Interviewer: The target is the CAI-1 autoinducer sensor kinase/phosphatase CqsS from an unclassified Flavobacterium: MDNEAVVDCGVEKRQINTTNNILPDVYDLGGKTILVVEDNSINQMVIKMITKKWLNTTVIYANNGQEGIEVIKTNKIDIVLMDLQMPVMDGYGATQAIRSGAAGLENVAIPIIAVTADVMEVTKKQIEQIGMNNYISKPIKKQELYEMVKELVF

The starting nanobody, numbered sequentially along its chain, is: EVQLLESGGGEVQPGGSLRLSCAASGFTVSEYIMSWYRQAPGKQREWVSHIGGGKYIDYAESVKGRFTISRDNAKNTLYLQMSSLRAEDTAVYYCARGDIVRGKYSLVWGQGTLVTVKP

Co-folded model of the target and the binder:
């Protein structure tokens, strides 16, 4: 079946070291844990569907930035998918808290991918300035997510 | 070369005030997350405050309402205004800059400046 049904076509500007026209037969993160910080349950479900067959992969969900910080304090997180606009604490505030050490000095360097519908140059500069490692545009493409996560965690 | 040089530490009575400065060179402070940390004798280094953009300022609960982080972009300098100082604020205070280097986020530290609040 078409595992790209929920991914946007023609949106992505970012360079990826692997060819996007070849889909891996096996998605496997070797025991790594992803934290998804996203307030919208439909958006969380999209990520659940994308990752449901990924081997040796744990995905934890947080509903806002503050909850995400608490998850980081109490769990070993290898990478964060950070939605940029959320209630309580937005993705920029949560990232800044992580990077400054408010979630623990041992967690300052966790890779963070911004998840955003907005790929304008001003947004890309804000993502870089706040210390996010990369971004992925909505709707999320399964192969692009896998390759970006794999590059940042290995 | 990236350098962070803290100053403004010293001895103060309880309830007093100090302003710490962190002069930066080799980068523009407004383009990065800048932080203050402190380390009391025998304790682990702990976060005090950070500033990343205008609305992204936050403080450790123990200093909220007493400390103010700011920066002067013309002088490329980060500040920590400390007031209502207490004995538990005694520590070496460090300025830090975060950046992505070869895909990894890391901190660059200053040398620290000692703040002593007399008991």
């Amino acid at each position: 079946m078409d595992n790209e049904a929920v991914v946007d076509c023609g949106v992505e500007k970012r360079q990826i070291n692997t060819t996007n026209n070849i889909l891996p037969d096996v998605y496997d993160l070797g025991g790594k844990t992803i934290l998804v910080v996203e307030d919208n349950s439909i958006n969380q479900m999209v990520i659940k569907m994308i990752t449901k067959k990924w081997l040796n992969t744990t995905v934890i969900y947080a509903n806002n930035g503050q909850e995400g910080i608490e998850v980081i304090k109490t769990n070993k997180i290898d990478i964060v998918l950070m939605d940029l606009q959320m209630p309580v604490m937005d993705g920029y505030g949560a990232t800044q808290a992580i990077r400054s050490g408010a979630a623990g000095l041992e967690n300052v360097a966790i890779p963070i991918i911004a998840v955003t519908a907005d790929v304008m140059e001003v947004t890309k500069k804000q993502i870089e300035q706040i210390g996010m490692n990369n971004y992925i545009s909505k709707p999320i493409k399964k192969q692009e997510l896998y390759e970006m996560v794999k590059e940042l965690v290995f | 070369e990236v350098q962070l040089l803290e100053s403004g530490g010293g001895e103060v009575q309880p309830g007093g005030s100090l302003r710490l400065s962190c002069a930066a060179s080799g980068f523009t402070v407004s383009e990065y997350i800048m932080s203050w940390y402190r380390q009391a004798p025998g304790k682990q280094r702990e976060w005090v405050s950070h500033i990343g953009g205008g609305k992204y300022i936050d403080y450790a609960e123990s200093v909220k309402g007493r400390f103010t982080i700011s920066r002067d972009n013309a002088k490329n300098t980060l500040y920590l205004q400390m007031s209502s100082l207490r004995a538990e604020d005694t520590a070496v205070y460090y300025c830090a800059r975060g950046d992505i280097v070869r895909g990894k986020y890391s901190l660059v530290w200053g040398q620290g400046t000692l703040v002593t609040v007399k008991p």

Designer: All the structures and outcomes here are computed predictions, and none is a measurement.

Interviewer: The first step changes the binder's Tyr56 to Leu and Tyr105 to Arg. What happens?

Designer: Tyr56, in CDR2, hydrogen-bonds to target Asp90 and Gln96 and lies against Tyr92 and Gly93. Tyr105, in CDR3, covers target Arg99, Val108, Ala109 and Gly131. The pair is predicted to bind worse than the start, which remains our template, the best design so far. No reliable pose emerges, so I can only suspect that the lost rings matter.

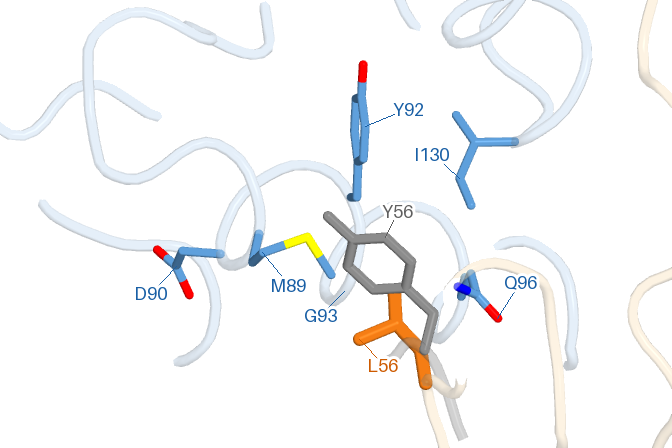
Tyr56 to Leu near target Asp90, Tyr92 and Gln96, with the old side chain gray, the new one orange and target residues blue. In every panel, a dashed line is a polar contact in that particular model; the text goes by what most predictions agree on, which may be fewer bonds.

Interviewer: What about Tyr32 to Phe with Leu107 to Ala?

Designer: Tyr32 in CDR1 has no stable contact, while Leu107 in CDR3 rests on target Val108. The calculation disfavors this variant and cannot place it with confidence. Shortening the leucine may cost hydrophobic contact, but either change could be responsible.

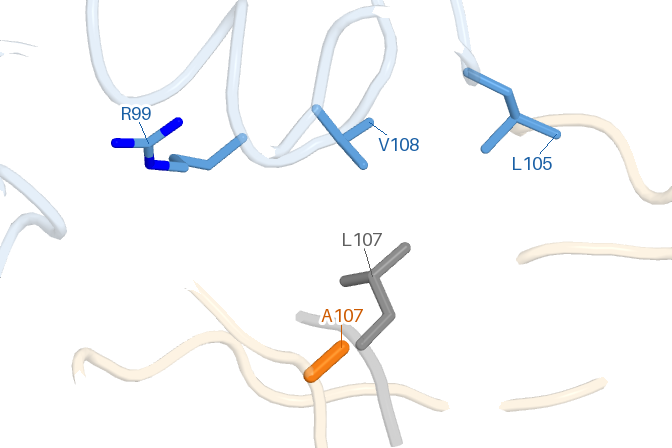
Leu107 to Ala, beside target Arg99, Leu105 and Val108.

Interviewer: And Gly98 to Leu with Lys104 to Arg?

Designer: Neither CDR3 residue touches the target consistently. The modelled interaction gets much weaker, with no dependable pose to explain why. Replacing a glycine might disturb the loop's shape.

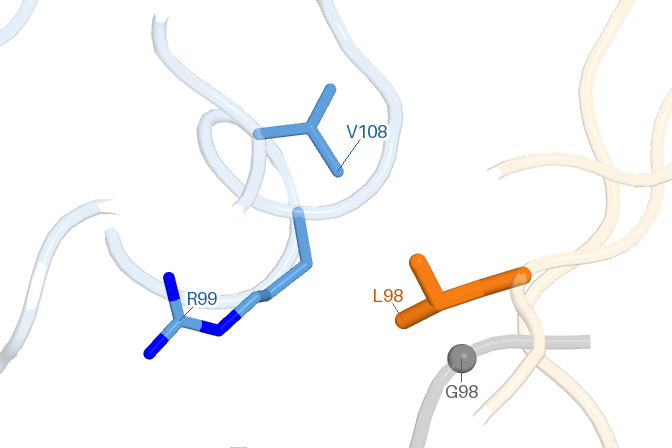
Gly98 to Leu, with target Arg99 and Val108.

Interviewer: How does Ile33 to Trp fare alongside Tyr105 to Leu?

Designer: Ile33, in CDR1, sits against target Gln96, Arg99, Ser100 and Ile130, and Tyr105 covers the patch around target Val108. The result is far inferior by the score, and its pose is uncertain. Tryptophan may be too bulky here, though its effect isn't isolated.

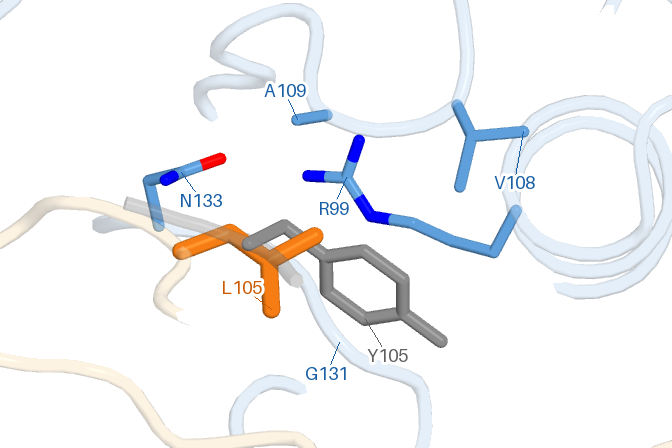
Tyr105 to Leu, near target Arg99, Val108 and Gly131.

Interviewer: Next come Ile100 to Leu and Gly103 to Leu, both in CDR3.

Designer: Ile100 touches target Gly131 and Asn133, and the backbone of Gly103 hydrogen-bonds to that asparagine. This design is predicted to bind better and becomes the template. Leu100 keeps the Gly131 contact, while Leu103 keeps the backbone bond and reaches target Leu152. The added hydrophobic contact may help, but the credit belongs to the pair.

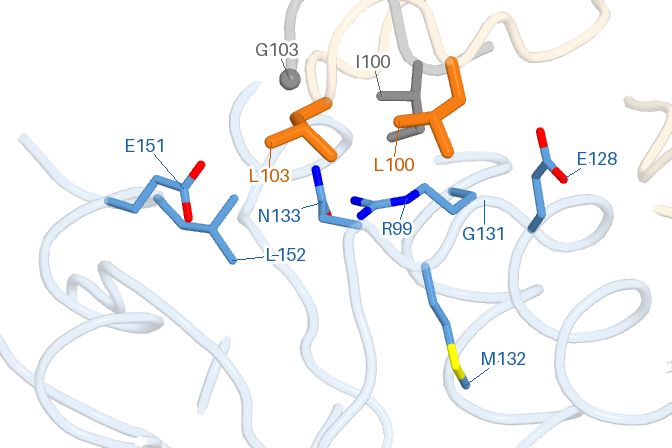
Ile100 to Leu and Gly103 to Leu, with target Gly131, Asn133 and Leu152.

Interviewer: What does Leu107 to Met do?

Designer: Leu107 leans on target Val108. With methionine, the modelled interaction gets much weaker. Met107 still meets Val108, although binder Ile33 loses target Ile130. Those contacts hardly explain so large a drop.

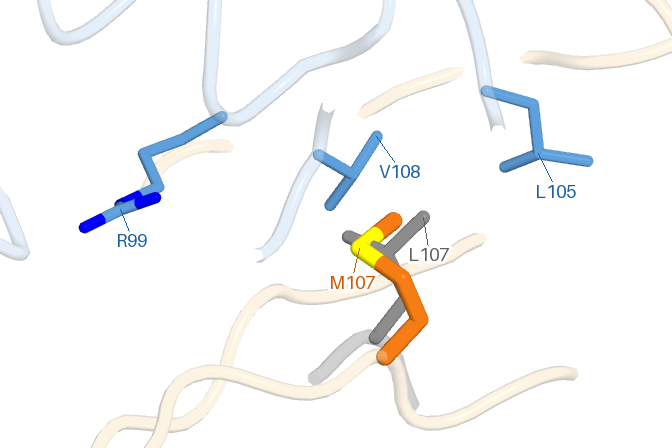
Leu107 to Met, beside target Arg99, Leu105 and Val108.

Interviewer: And His50 to Asn, in CDR2?

Designer: His50 lies along a target helix at Gln96, Ala97 and Ser100, hydrogen-bonding to the serine. The change is strongly disfavored by the calculation. Asn50 keeps that bond but loses Gln96 and Ala97, suggesting that covering the helix matters more than the bond.

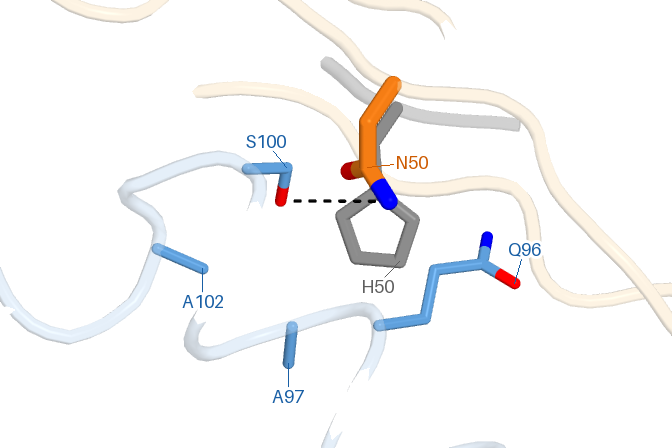
His50 to Asn, against target Gln96, Ala97 and Ser100.

Interviewer: Suppose His50 to Asn comes with Lys55 to Phe.

Designer: His50 has those same helix contacts, and Lys55, also in CDR2, touches target Met89. The pair is inferior to the template by the score. Asn50 again holds only Ser100, while Phe55 meets target Ile130. The drop is smaller than with Asn50 alone, so the phenylalanine may partly compensate.

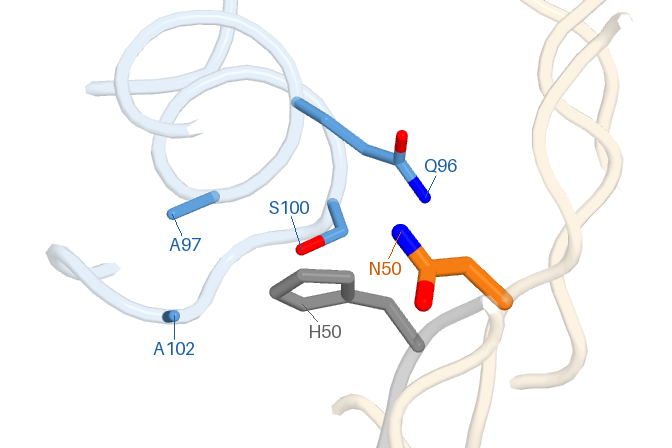
His50 to Asn, with target Gln96, Ala97, Ser100 and Ala102.

Interviewer: What about Tyr105 to His alone?

Designer: In this template, Tyr105 contacts target Arg99, Val108 and Gly131. The variant is predicted to bind worse. His105 only grazes Val108, and binder Leu103 loses its bond to target Asn133. The smaller, more polar ring probably supports CDR3 less well.

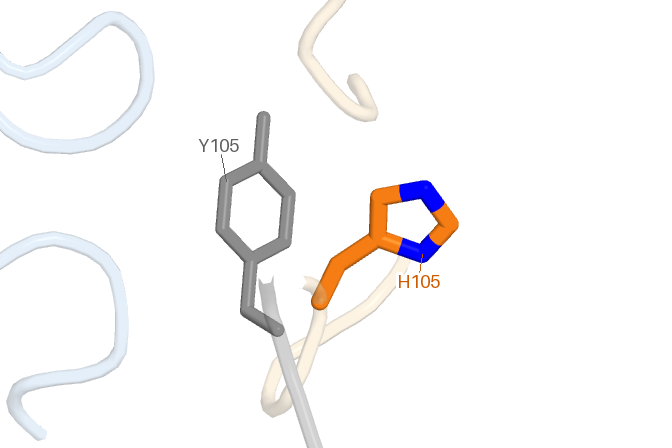
Tyr105 to His, with the old binder laid onto the new pose and no target residue near enough to draw.

Interviewer: And Gly53 to Ala?

Designer: Gly53, in CDR2, just brushes target Gln96. Predicted binding is about the same, so the template keeps glycine. Ala53 makes a backbone hydrogen bond to Gln96, and there seems to be room for a small side chain.

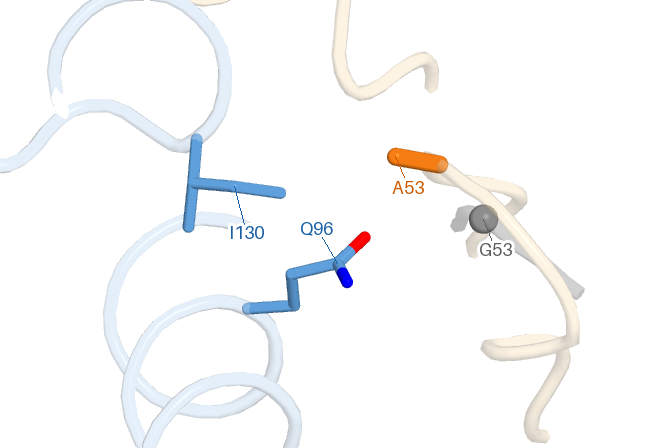
Gly53 to Ala, near target Gln96 and Ile130.

Interviewer: How does His50 to Tyr fare?

Designer: The histidine spans target Gln96, Ala97 and Ser100 and bonds to the serine. Tyrosine is far superior by the score and enters the template. It covers all three residues without that bond, while binder Ser35 gains a hydrogen bond to the backbone of target Ser100, and Gly53 gains one to target Gln96. The larger ring may seat its neighbors better against the helix.

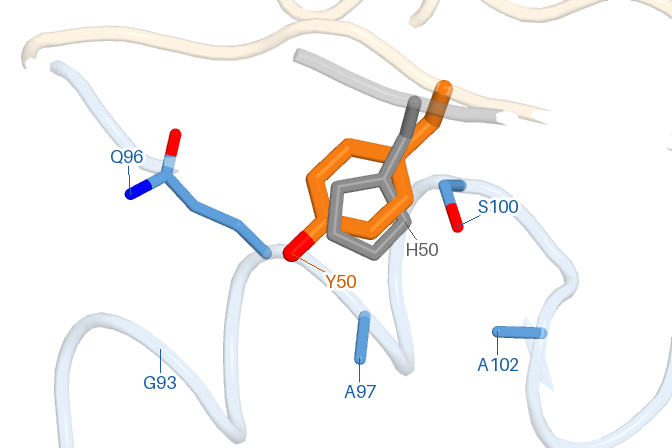
His50 to Tyr, against target Gln96, Ala97 and Ser100.

Interviewer: What does Tyr56 to Trp do?

Designer: Tyr56 hydrogen-bonds to target Asp90 and rests on Tyr92, Gly93 and Gln96. The modelled interaction gets weaker. Trp56 reaches target Met89 but gives up Asp90 and Tyr92, so extra ring area apparently cannot replace tyrosine's hydroxyl and fit.

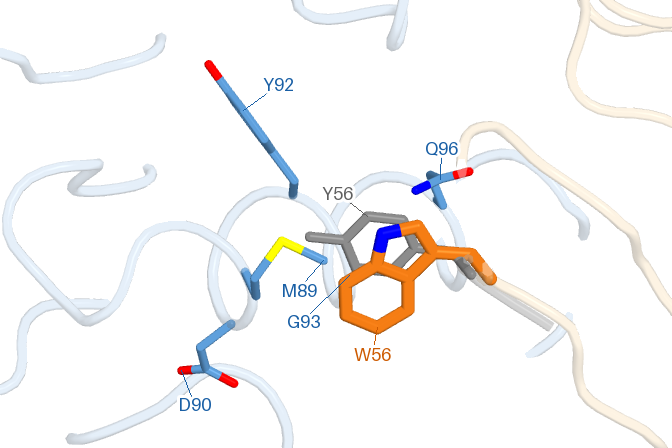
Tyr56 to Trp, among target Met89, Asp90, Tyr92 and Gln96.

Interviewer: And Tyr50 to Gln?

Designer: Tyr50 covers target Gln96, Ala97 and Ser100. The glutamine variant is predicted to bind far worse. Only the Gln96 contact survives at this position, and binder Ser35 loses its bond while Ile33 loses part of its packing. A flexible polar chain seems a poor substitute for the ring.

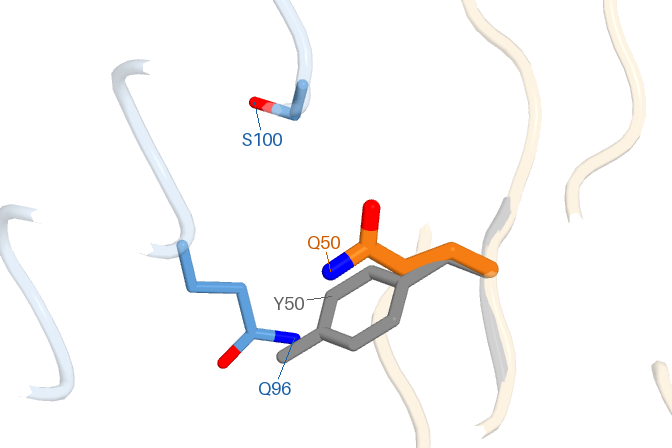
Tyr50 to Gln near target Gln96 and Ser100, with the old binder laid onto the new pose.

Interviewer: What about Tyr50 to Ile with Tyr56 to Gln?

Designer: Between them, these tyrosines cover the target from Asp90 to Ser100. The calculation strongly disfavors replacing both. Ile50 misses target Ala97, and Gln56 loses the Asp90 bond and merely skims the helix. Both losses plausibly contribute.

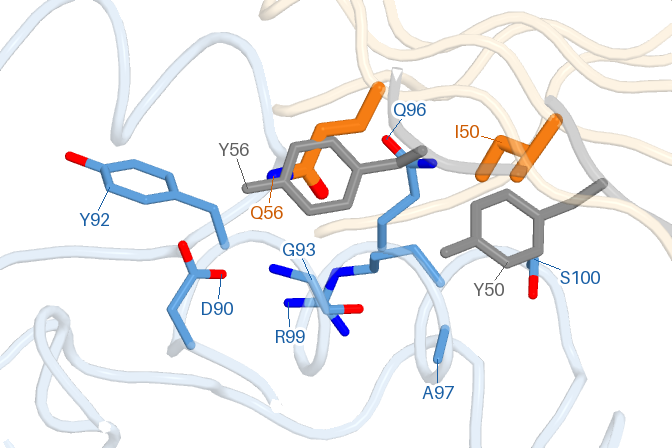
Tyr50 to Ile and Tyr56 to Gln, along target Asp90, Tyr92, Gln96, Ala97 and Ser100.

Interviewer: Next is Tyr50 to His with Leu100 to Arg.

Designer: Tyr50 lies on the helix, and Leu100 touches target Gly131 and Asn133. The modelled interaction gets much weaker. His50 bonds to target Ser100 but misses Gln96, and the binder's Ser35 bond disappears. Arg100 reaches target Glu128 and bonds to the backbone of Met132. Undoing the tyrosine could account for the drop, leaving arginine's effect unclear.

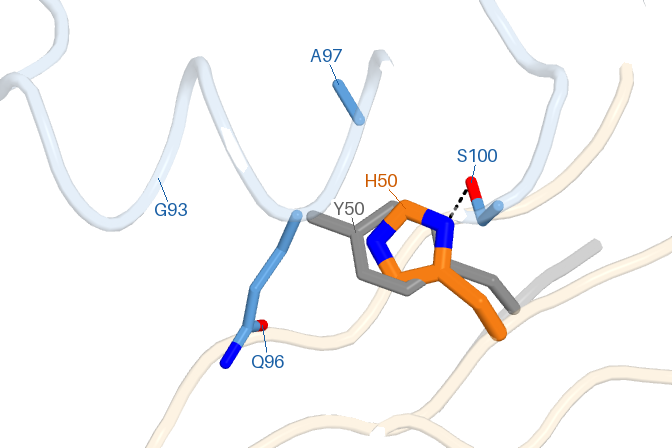
Tyr50 to His, with target Gly93, Gln96, Ala97 and Ser100.

Interviewer: And Gly53 to Pro?

Designer: Gly53 now has a backbone hydrogen bond to target Gln96. Proline is favored by the calculation and joins the template. It retains the bond and adds contact with target Gln129. Its ring may also steady CDR2 in a way that alanine, in the earlier template, does not.

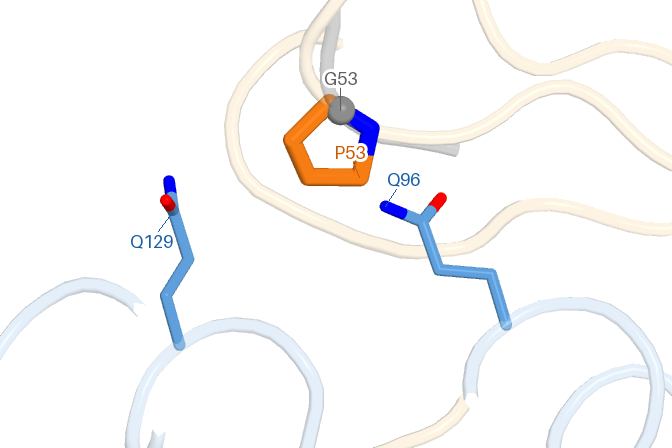
Gly53 to Pro, beside target Gln96 and Gln129.

Interviewer: How do Tyr56 to Ala and Tyr105 to Leu fare together?

Designer: Tyr56 holds target Asp90 and the adjoining helix, while Tyr105 covers target Arg99, Val108 and Gly131. The pair is far inferior by the score. Leu105 keeps those contacts and adds target Ala109, whereas Ala56 scarcely reaches Gln96. That points toward position 56, though the changes aren't separated.

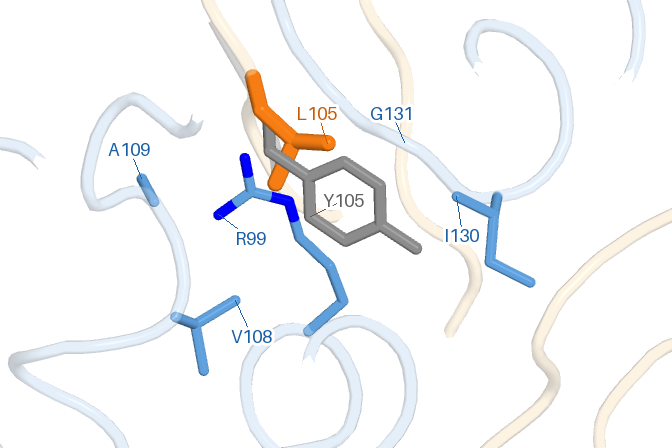
Tyr105 to Leu, among target Arg99, Val108, Ala109 and Gly131.

Interviewer: What does Ile33 to Gln do?

Designer: Ile33 nestles among target Gln96, Arg99, Ser100 and Ile130. This variant is predicted to bind far worse. Gln33 hydrogen-bonds to the Gln96 backbone but loses the other partners, and the binder's Ser35 bond goes too. The spot appears to need nonpolar packing more than another bond.

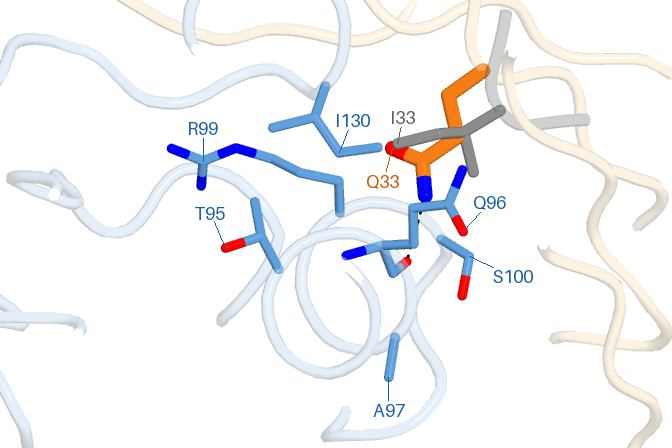
Ile33 to Gln, among target Gln96, Arg99, Ser100 and Ile130.

Interviewer: Which design comes out best overall?

Designer: The template carrying His50 to Tyr, Gly53 to Pro, Ile100 to Leu and Gly103 to Leu. It is predicted to bind far better than the start, with a confidently modelled interface.

Its sequence is: EVQLLESGGGEVQPGGSLRLSCAASGFTVSEYIMSWYRQAPGKQREWVSYIGPGKYIDYAESVKGRFTISRDNAKNTLYLQMSSLRAEDTAVYYCARGDLVRLKYSLVWGQGTLVTVKP

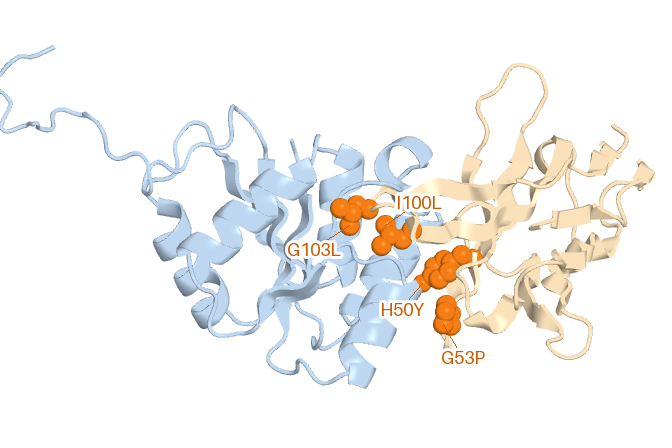
The whole final complex, with the target pale blue, the binder pale orange and side chains that differ from the start as orange spheres.

Interviewer: So what does this target want from a binder?

Designer: The predictions favor close coverage of the target helix from Tyr92 to Ser100. On the binder, that means tyrosine at 50 spanning target Gln96, Ala97 and Ser100, tyrosine at 56 bonding to target Asp90, and a compact hydrophobic isoleucine at 33. Proline suits position 53. Binder Ser35 and the framework's Tyr37 and Trp47 supply hydrogen bonds to target Ser100.

In CDR3, they favor tyrosine at 105 and leucine at 107 around target Val108, with the leucine pair at 100 and 103 near target Asn133. They disfavor smaller side chains at 50, glutamine at 33 and histidine at 105, all of which give up packing or neighboring bonds. Even similar replacements, such as tryptophan at 56 or methionine at 107, weaken the modelled interaction.